# Tuning a nanobody against an anti-sigma factor antagonist

The target is an anti-sigma factor antagonist from a Bacteroidota bacterium.

Target sequence: MISISRINKAYILSFPDTSRFDIVLSKELEEQINQFTENGSCRIVLNLKGIHFIDSKGFAMLVRVAKMAEEKKYSFEICNVSEEVKELINIMDFNDVLKVFSERLVAPY

Starting nanobody, numbered sequentially along the chain: DVQLVESGGGLVQPGGSLRLSCAASGRSVSTLVMGWFRQAPGKAREFVVAILTDGDTIDAVSLEGRFTISRDNAKNTVYLQINSLRPEDTAVYYCASREATGDKYYTLESDFDYWGQGTLVTVSS

Folding the sequences together gives this model.
């Protein structure tokens, strides 16, 4: 379900087979990130290309991962956020979610 | 617009090595993002490796660094070096390309616009 790739010592997590970021995907993603960060710092890029909807559990997981990244001092970045997801973020208007996407969203390159 | 022709597939033994070639025409490979995908029987096509215009490479972590892409601009060709071959590497391997557009994370089938017809690699025990 989650595709994991590597470029320049960064791990890129992508979702080739789904358009929805739900509780099942959230649990799998969190488990994978925990495995990568178990032994020290790393760079993680969450590539949301193709994701058109994130539910409340998905957003909560992203907040947890962002907090863990600060605690364990690894890089966590998000890219390719769709217009549909940007709209969801603004409608929800939760400070913790807004903070994650304002601080961790990077331009595609 | 861009045509891609893969070659070099065949039957190999486990633990062996193989180099696949992808000859491009219509555009210089130096201006393209080039990648390799593979499709095992009954499975979805999966990302293997890509090379960006600046020479940076992307590889699928599950393949444990056994797959390396390289580019020869003079021959307008990219290569896939496959080492330590395993039976699960049996698949049709596809070369793919797209224009560089500023994104660095070209890992999805939908990221690539031009595809070759594939070359079969069979790893027998």

All structures and binding outcomes here are computed predictions, not measurements.

1. What do I58→Q and D59→S do in the nanobody's CDR2 loop? I58 rests against target I7, while D59 holds target R6 through a salt bridge and a hydrogen bond between backbones. Result: The mutant ranks far worse than the start, which remains the working design. It has no reliable modelled pose. Losing the charge pair is a plausible cause, though neither substitution is tested alone.

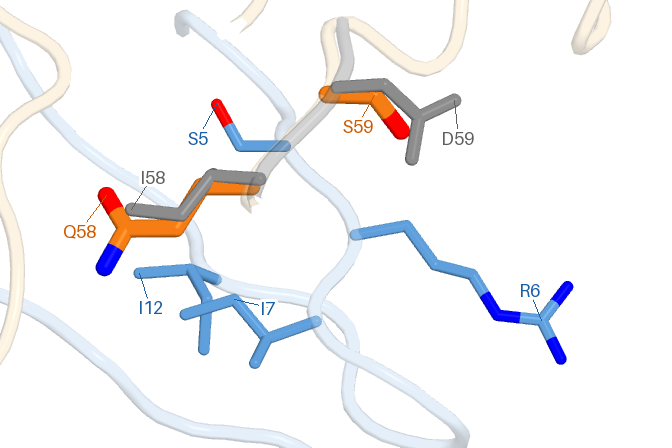
I58→Q and D59→S near target S5, R6, I7 and I12, with old side chains gray, new ones orange and target residues blue. These views use one predicted model apiece and draw its polar contacts as dashes; a bond that most other predictions lack is treated as absent in the text.

2. How do G102→S and K104→S fare in CDR3? Both original residues form backbone hydrogen bonds with target Y109, and K104 also leans on it. Result: The pair is predicted to be harmful. S102 only grazes Y109, and S104 has no lasting partner. Binder L108 gains contact with target S14, but binder Y105 loses target I7 and C79, suggesting that the loop sits less snugly.

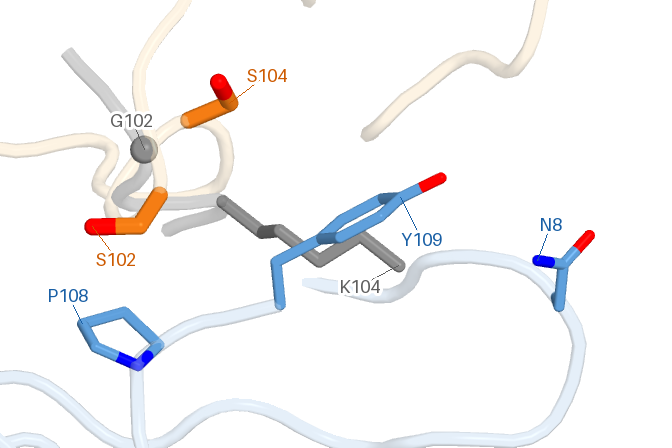
G102→S and K104→S beside target N8, P108 and Y109.

3. What about T57→A with D103→N? In CDR2, T57 just brushes target R6 and I7; in CDR3, D103 lies against target P108. Result: The substitutions are predicted to be harmless, but bring no gain and are not kept. A57 stays peripheral and N103 still meets P108, so that contact seems not to need a negative charge.

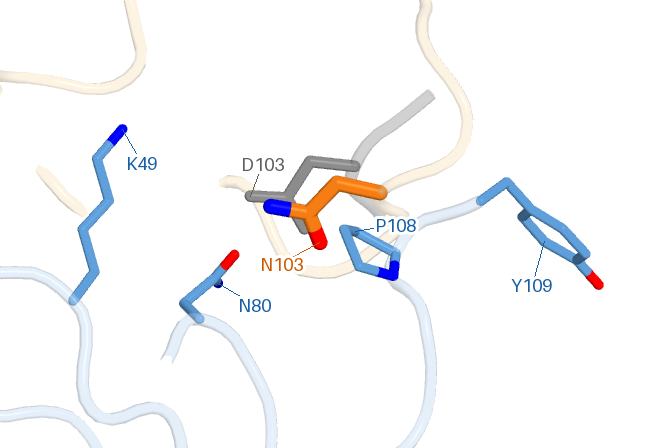
D103→N among target K49, N80, P108 and Y109.

4. What happens when D56→N, D59→K and D111→G replace three aspartates? D56 touches target I7 and hydrogen-bonds to target N8. D59 pairs with target R6, and D111, in CDR3, with target K49. Result: This mutant is far inferior by the score. It cannot be placed with confidence, perhaps because both salt bridges lose their acid and a lysine would face the positive R6.

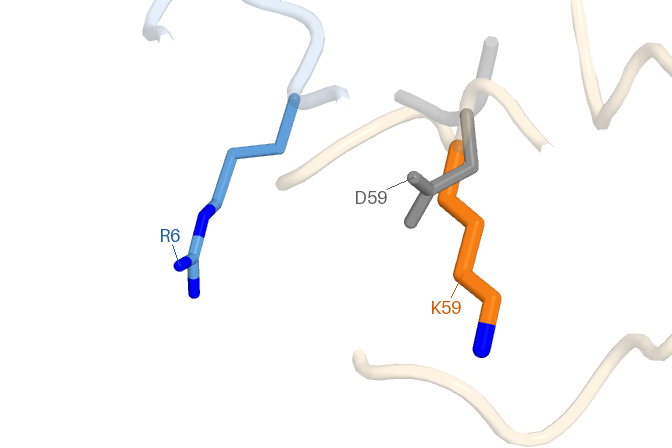
D59→K with target R6.

5. How does CDR3 respond to L108→Y and D111→Y? L108 nestles against target P16 and K49, and D111 balances that lysine's charge. Result: The mutant ranks much worse. No dependable pose emerges. Two aromatic rings may crowd this patch, and neither replaces the negative charge.

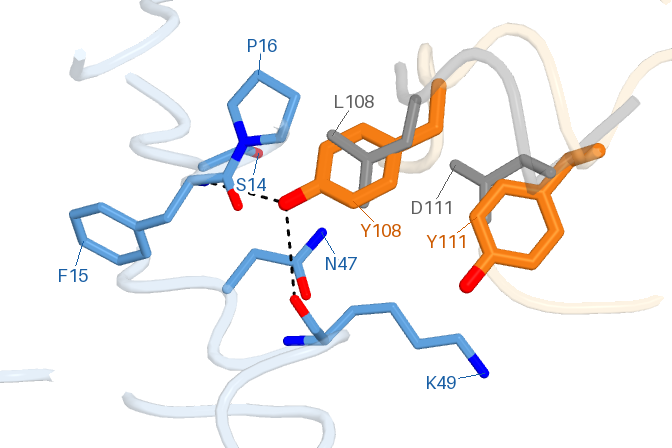
L108→Y and D111→Y near target S14, F15, P16, N47 and K49.

6. What follows from I58→R and D59→L? These replace the CDR2 residues that meet target I7 and R6, respectively. Result: Together they are predicted to be very harmful. The binding geometry is uncertain, but removing an acid and adding a positive charge near the target's arginine probably makes a poor electrostatic match.

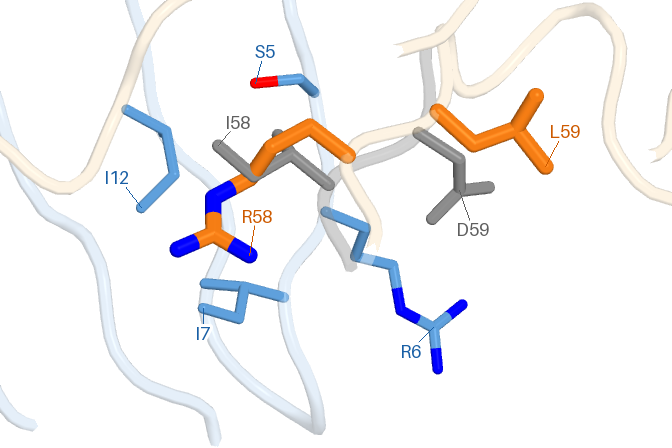
I58→R and D59→L beside target S5, R6, I7 and I12.

7. What is the effect of D56→Q and G102→H? D56 contacts target I7 and N8, and G102 bonds to the backbone of target Y109. Result: The mutant ranks about the same, and the working design stands. Q56 preserves both contacts, including the hydrogen bond to N8. H102 loses the backbone bond and only skims target P108, which suggests that bond is dispensable.

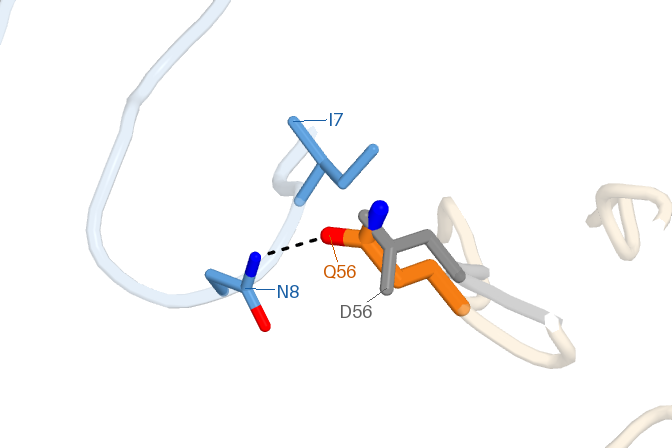
D56→Q next to target I7 and N8.

8. How do D56→T, I58→W and D111→W perform together? D56 and I58 both touch target I7, D56 bonds to target N8, and D111 pairs with target K49. Result: By the score, this mutant is greatly inferior. It lacks a trustworthy pose. Two bulky tryptophans and a missing salt bridge are reasonable suspects.

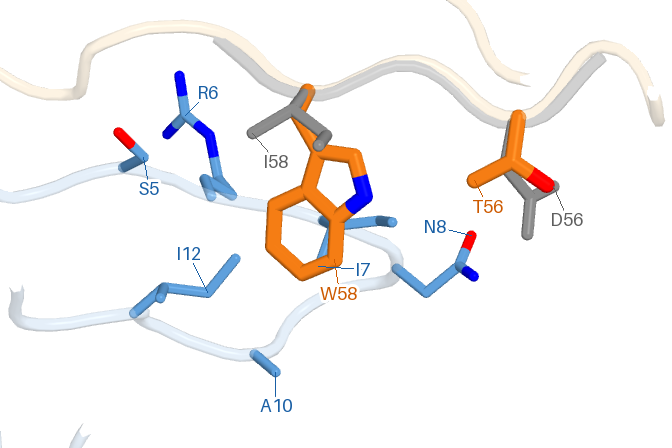
D56→T and I58→W laid onto the earlier design's pose, near target S5, R6, I7 and N8.

9. What do K104→W, T107→S and L108→E do to CDR3? K104 lies along target Y109, T107 hydrogen-bonds to target S14, and L108 covers target P16 and K49. Result: The combination ranks far worse. Its contacts cannot be read reliably. Glutamate may be a poor replacement for leucine against a nonpolar proline ring, or the tryptophan may not fit.

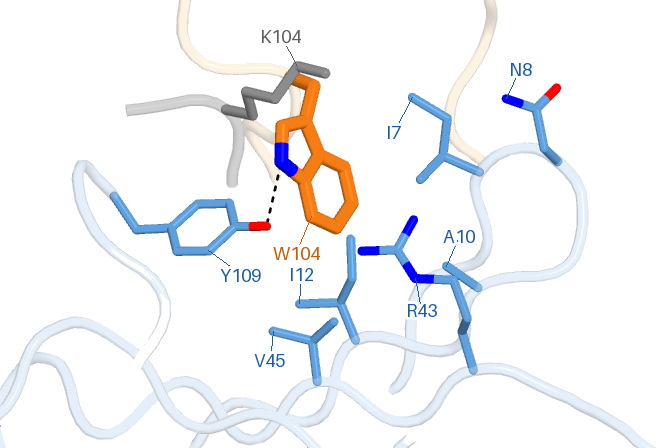
K104→W with target I7, I12, R43, V45 and Y109.

10. Where do I58→P, K104→T and T107→S lead? The original side chains meet target I7, Y109 and S14, respectively. Result: This set is predicted to be strongly harmful. No convincing complex is modelled. Proline restricts the backbone and could disturb the pairing of neighboring binder D59 with target R6, although the other substitutions may contribute.

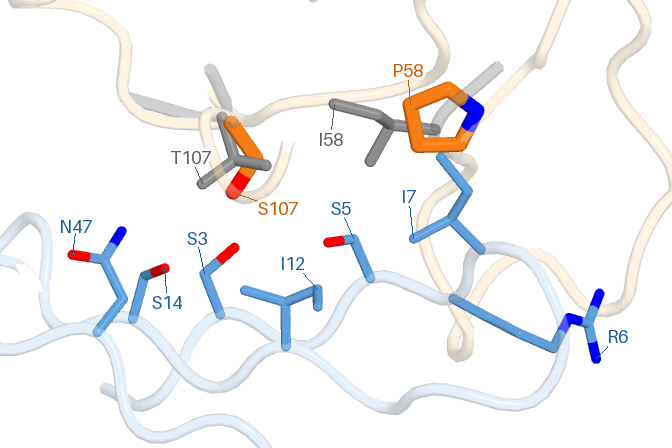
I58→P and T107→S near target S5, R6, I7 and S14.

11. What comes of D56→S, G102→T and Y105→R? D56 meets target I7 and N8, and G102 bonds to target Y109. Y105, in CDR3, sits on the target's strand residues I7, I12, V45 and C79. Result: The mutant is much inferior by the score. Its placement is unresolved, but charged arginine probably suits that hydrophobic patch less well than an aromatic ring.

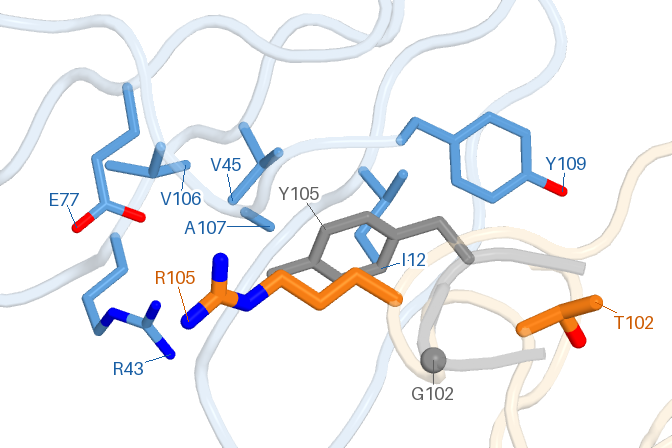
Y105→R and G102→T among target I12, R43, V45 and Y109.

12. How do the CDR2 neighbors D56→T and T57→V fare? D56 touches target I7 and bonds to target N8, while T57 has only glancing contact with target R6 and I7. Result: The mutant ranks better and becomes the working design. T56 keeps I7 without the N8 bond, V57 remains peripheral, and binder K104 stops resting on target Y109. These contacts do not explain the gain, though less polar side chains may suit the surroundings of I7.

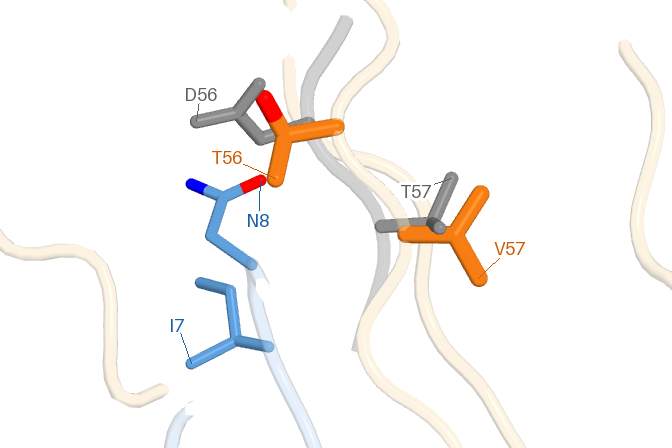
D56→T and T57→V beside target I7 and N8.

13. What changes with Y105→I and D111→E? In the working design, Y105 spans target I7, I12, V45, C79 and P108, and D111 pairs with target K49. Result: The pair is predicted to be very harmful. E111 retains the salt bridge and binder K104 regains target Y109, but I105 reaches only target I12 and Y109. The smaller side chain likely leaves much of the hydrophobic patch uncovered.

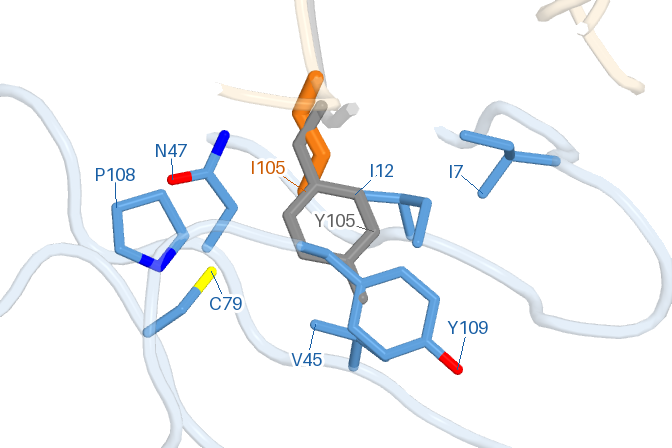
Y105→I with target I7, I12, V45, C79 and Y109.

14. What happens with I58→Q and T107→S? I58 rests on target I7, and T107 hydrogen-bonds to target S14. Result: Superior by the score, this mutant becomes the working design. Q58 still touches I7 and adds packing and a hydrogen bond with target S5. S107 merely brushes target S5 and S14, and binder D103 eases off target P108. Glutamine's polar tip may supply the gain. Both substitutions appeared separately in mutants 1 and 10, so a poor combination need not condemn each member.

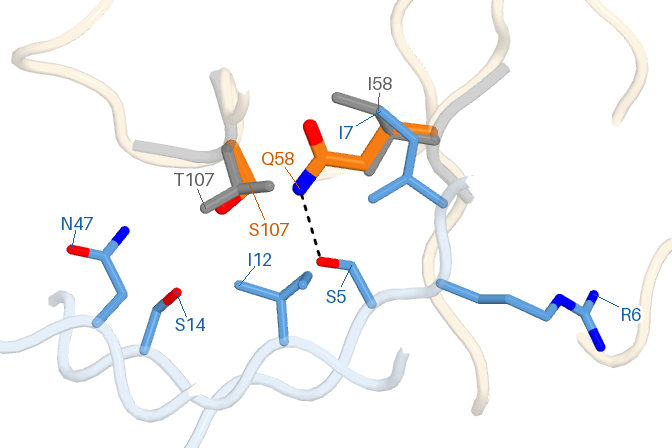
I58→Q and T107→S near target S5, I7 and S14.

15. What about D103→G with the reversal S107→T? D103 now only grazes target P108, as S107 does target S5 and S14. Result: The mutant ranks far worse. T107 recovers its hydrogen bond to S14, and G103 lightly touches target Y109. The contacts offer no clear explanation, although glycine might make CDR3 too flexible.

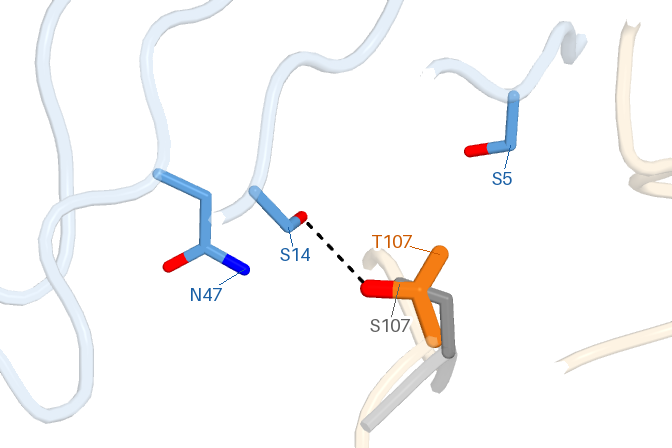
S107→T beside target S5, S14 and N47.

16. How does CDR3 take A100→V, G102→E and D103→E? A100 and G102 have no consistent target partner at this stage, and D103 hardly reaches target P108. Result: The trio is predicted to be helpful and enters the working design. E103 hydrogen-bonds to target N80, and binder K104 gains packing against target A107. E102 skims P108, while V100 still lacks a partner. Glutamate's extra reach at 103 is a plausible reason, but its effect is not isolated.

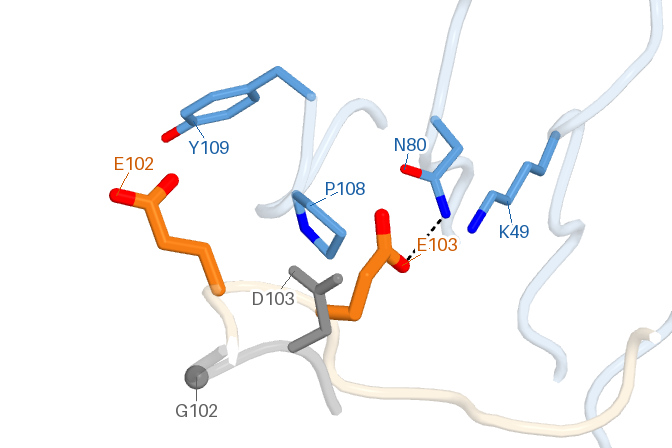
G102→E and D103→E among target K49, N80, P108 and Y109.

17. What do Q58→Y and E103→W bring? Q58 bonds to target S5 and lies against it and target I7; E103 bonds to target N80. Result: The score marks this mutant as far inferior. No pose is dependable. Large rings may fit poorly where flexible polar side chains made hydrogen bonds.

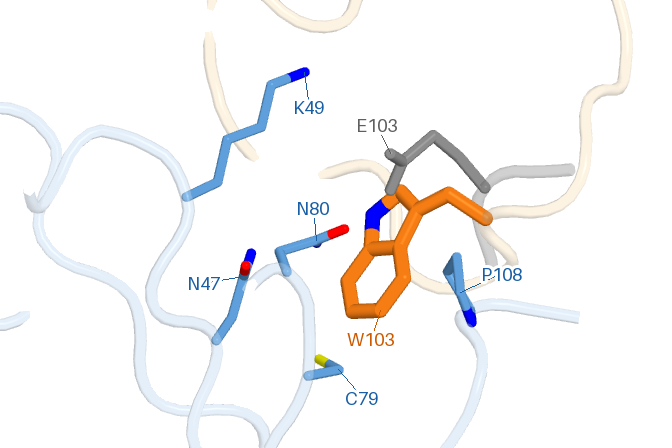
E103→W near target N47, K49, C79, N80 and P108.

18. How do T56→D and K104→Y compare with the working design? T56 touches target I7. K104 rests on target A107 and P108 and hydrogen-bonds to the A107 backbone. Result: The mutant ranks much worse and is not kept. D56 regains its bond to target N8, while Y104 meets target C79, V106 and P108 and makes a backbone hydrogen bond with target N80. However, binder E103 loses N80, and binder R98 comes close to target K49. The lost bonds and the repulsion between positive charges may outweigh the new contacts.

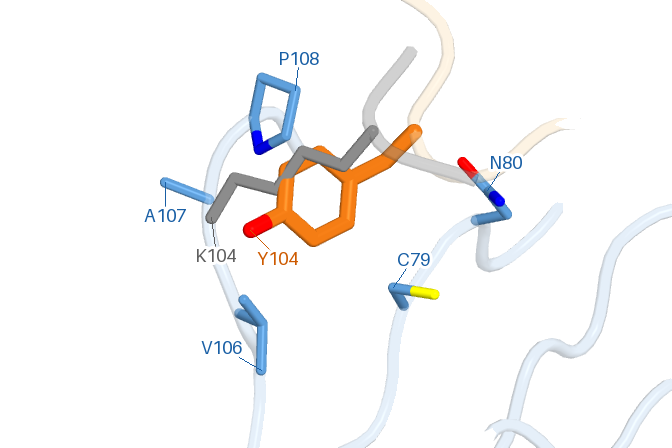
K104→Y with target C79, N80, V106, A107 and P108.

The best design overall is mutant 16, which carries D56→T, T57→V, I58→Q, A100→V, G102→E, D103→E and T107→S. It ranks far better than the start, and its interface is predicted with confidence.

Final sequence: DVQLVESGGGLVQPGGSLRLSCAASGRSVSTLVMGWFRQAPGKAREFVVAILTDGTVQDAVSLEGRFTISRDNAKNTVYLQINSLRPEDTAVYYCASREVTEEKYYSLESDFDYWGQGTLVTVSS

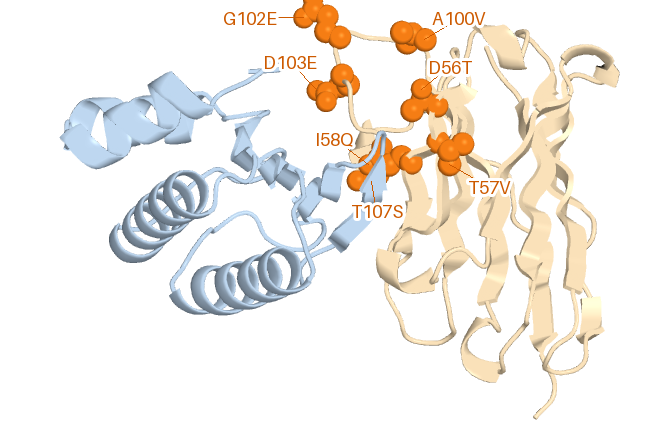
The whole final complex, with the target pale blue, the binder pale orange and side chains that differ from the start as orange spheres.

For this target, the predictions favor a hydrophobic center flanked by charge pairs. Binder Y105 spreads an aromatic ring over target I7, I12, V45 and C79. Acids at binder positions 59 and 111 meet target R6 and K49, with binder L108 against target P16 and K49. Binder D59 and framework V61 pair their backbones with target R6 and I4, while binder F47, L52 and T56 add packing around target S5 and I7.

Around that center, the predictions favor flexible polar side chains on the binder: glutamine at 58 for target S5, glutamate at 103 for target N80, and lysine at 104 for the backbone of target A107. They disfavor combinations that remove the acid at 59 or 111, replace Y105, put proline at 58 or glycine at 103, or add large rings at 58, 103, 104, 108 or 111. Because every mutant combines substitutions, each of these single-position preferences remains an inference.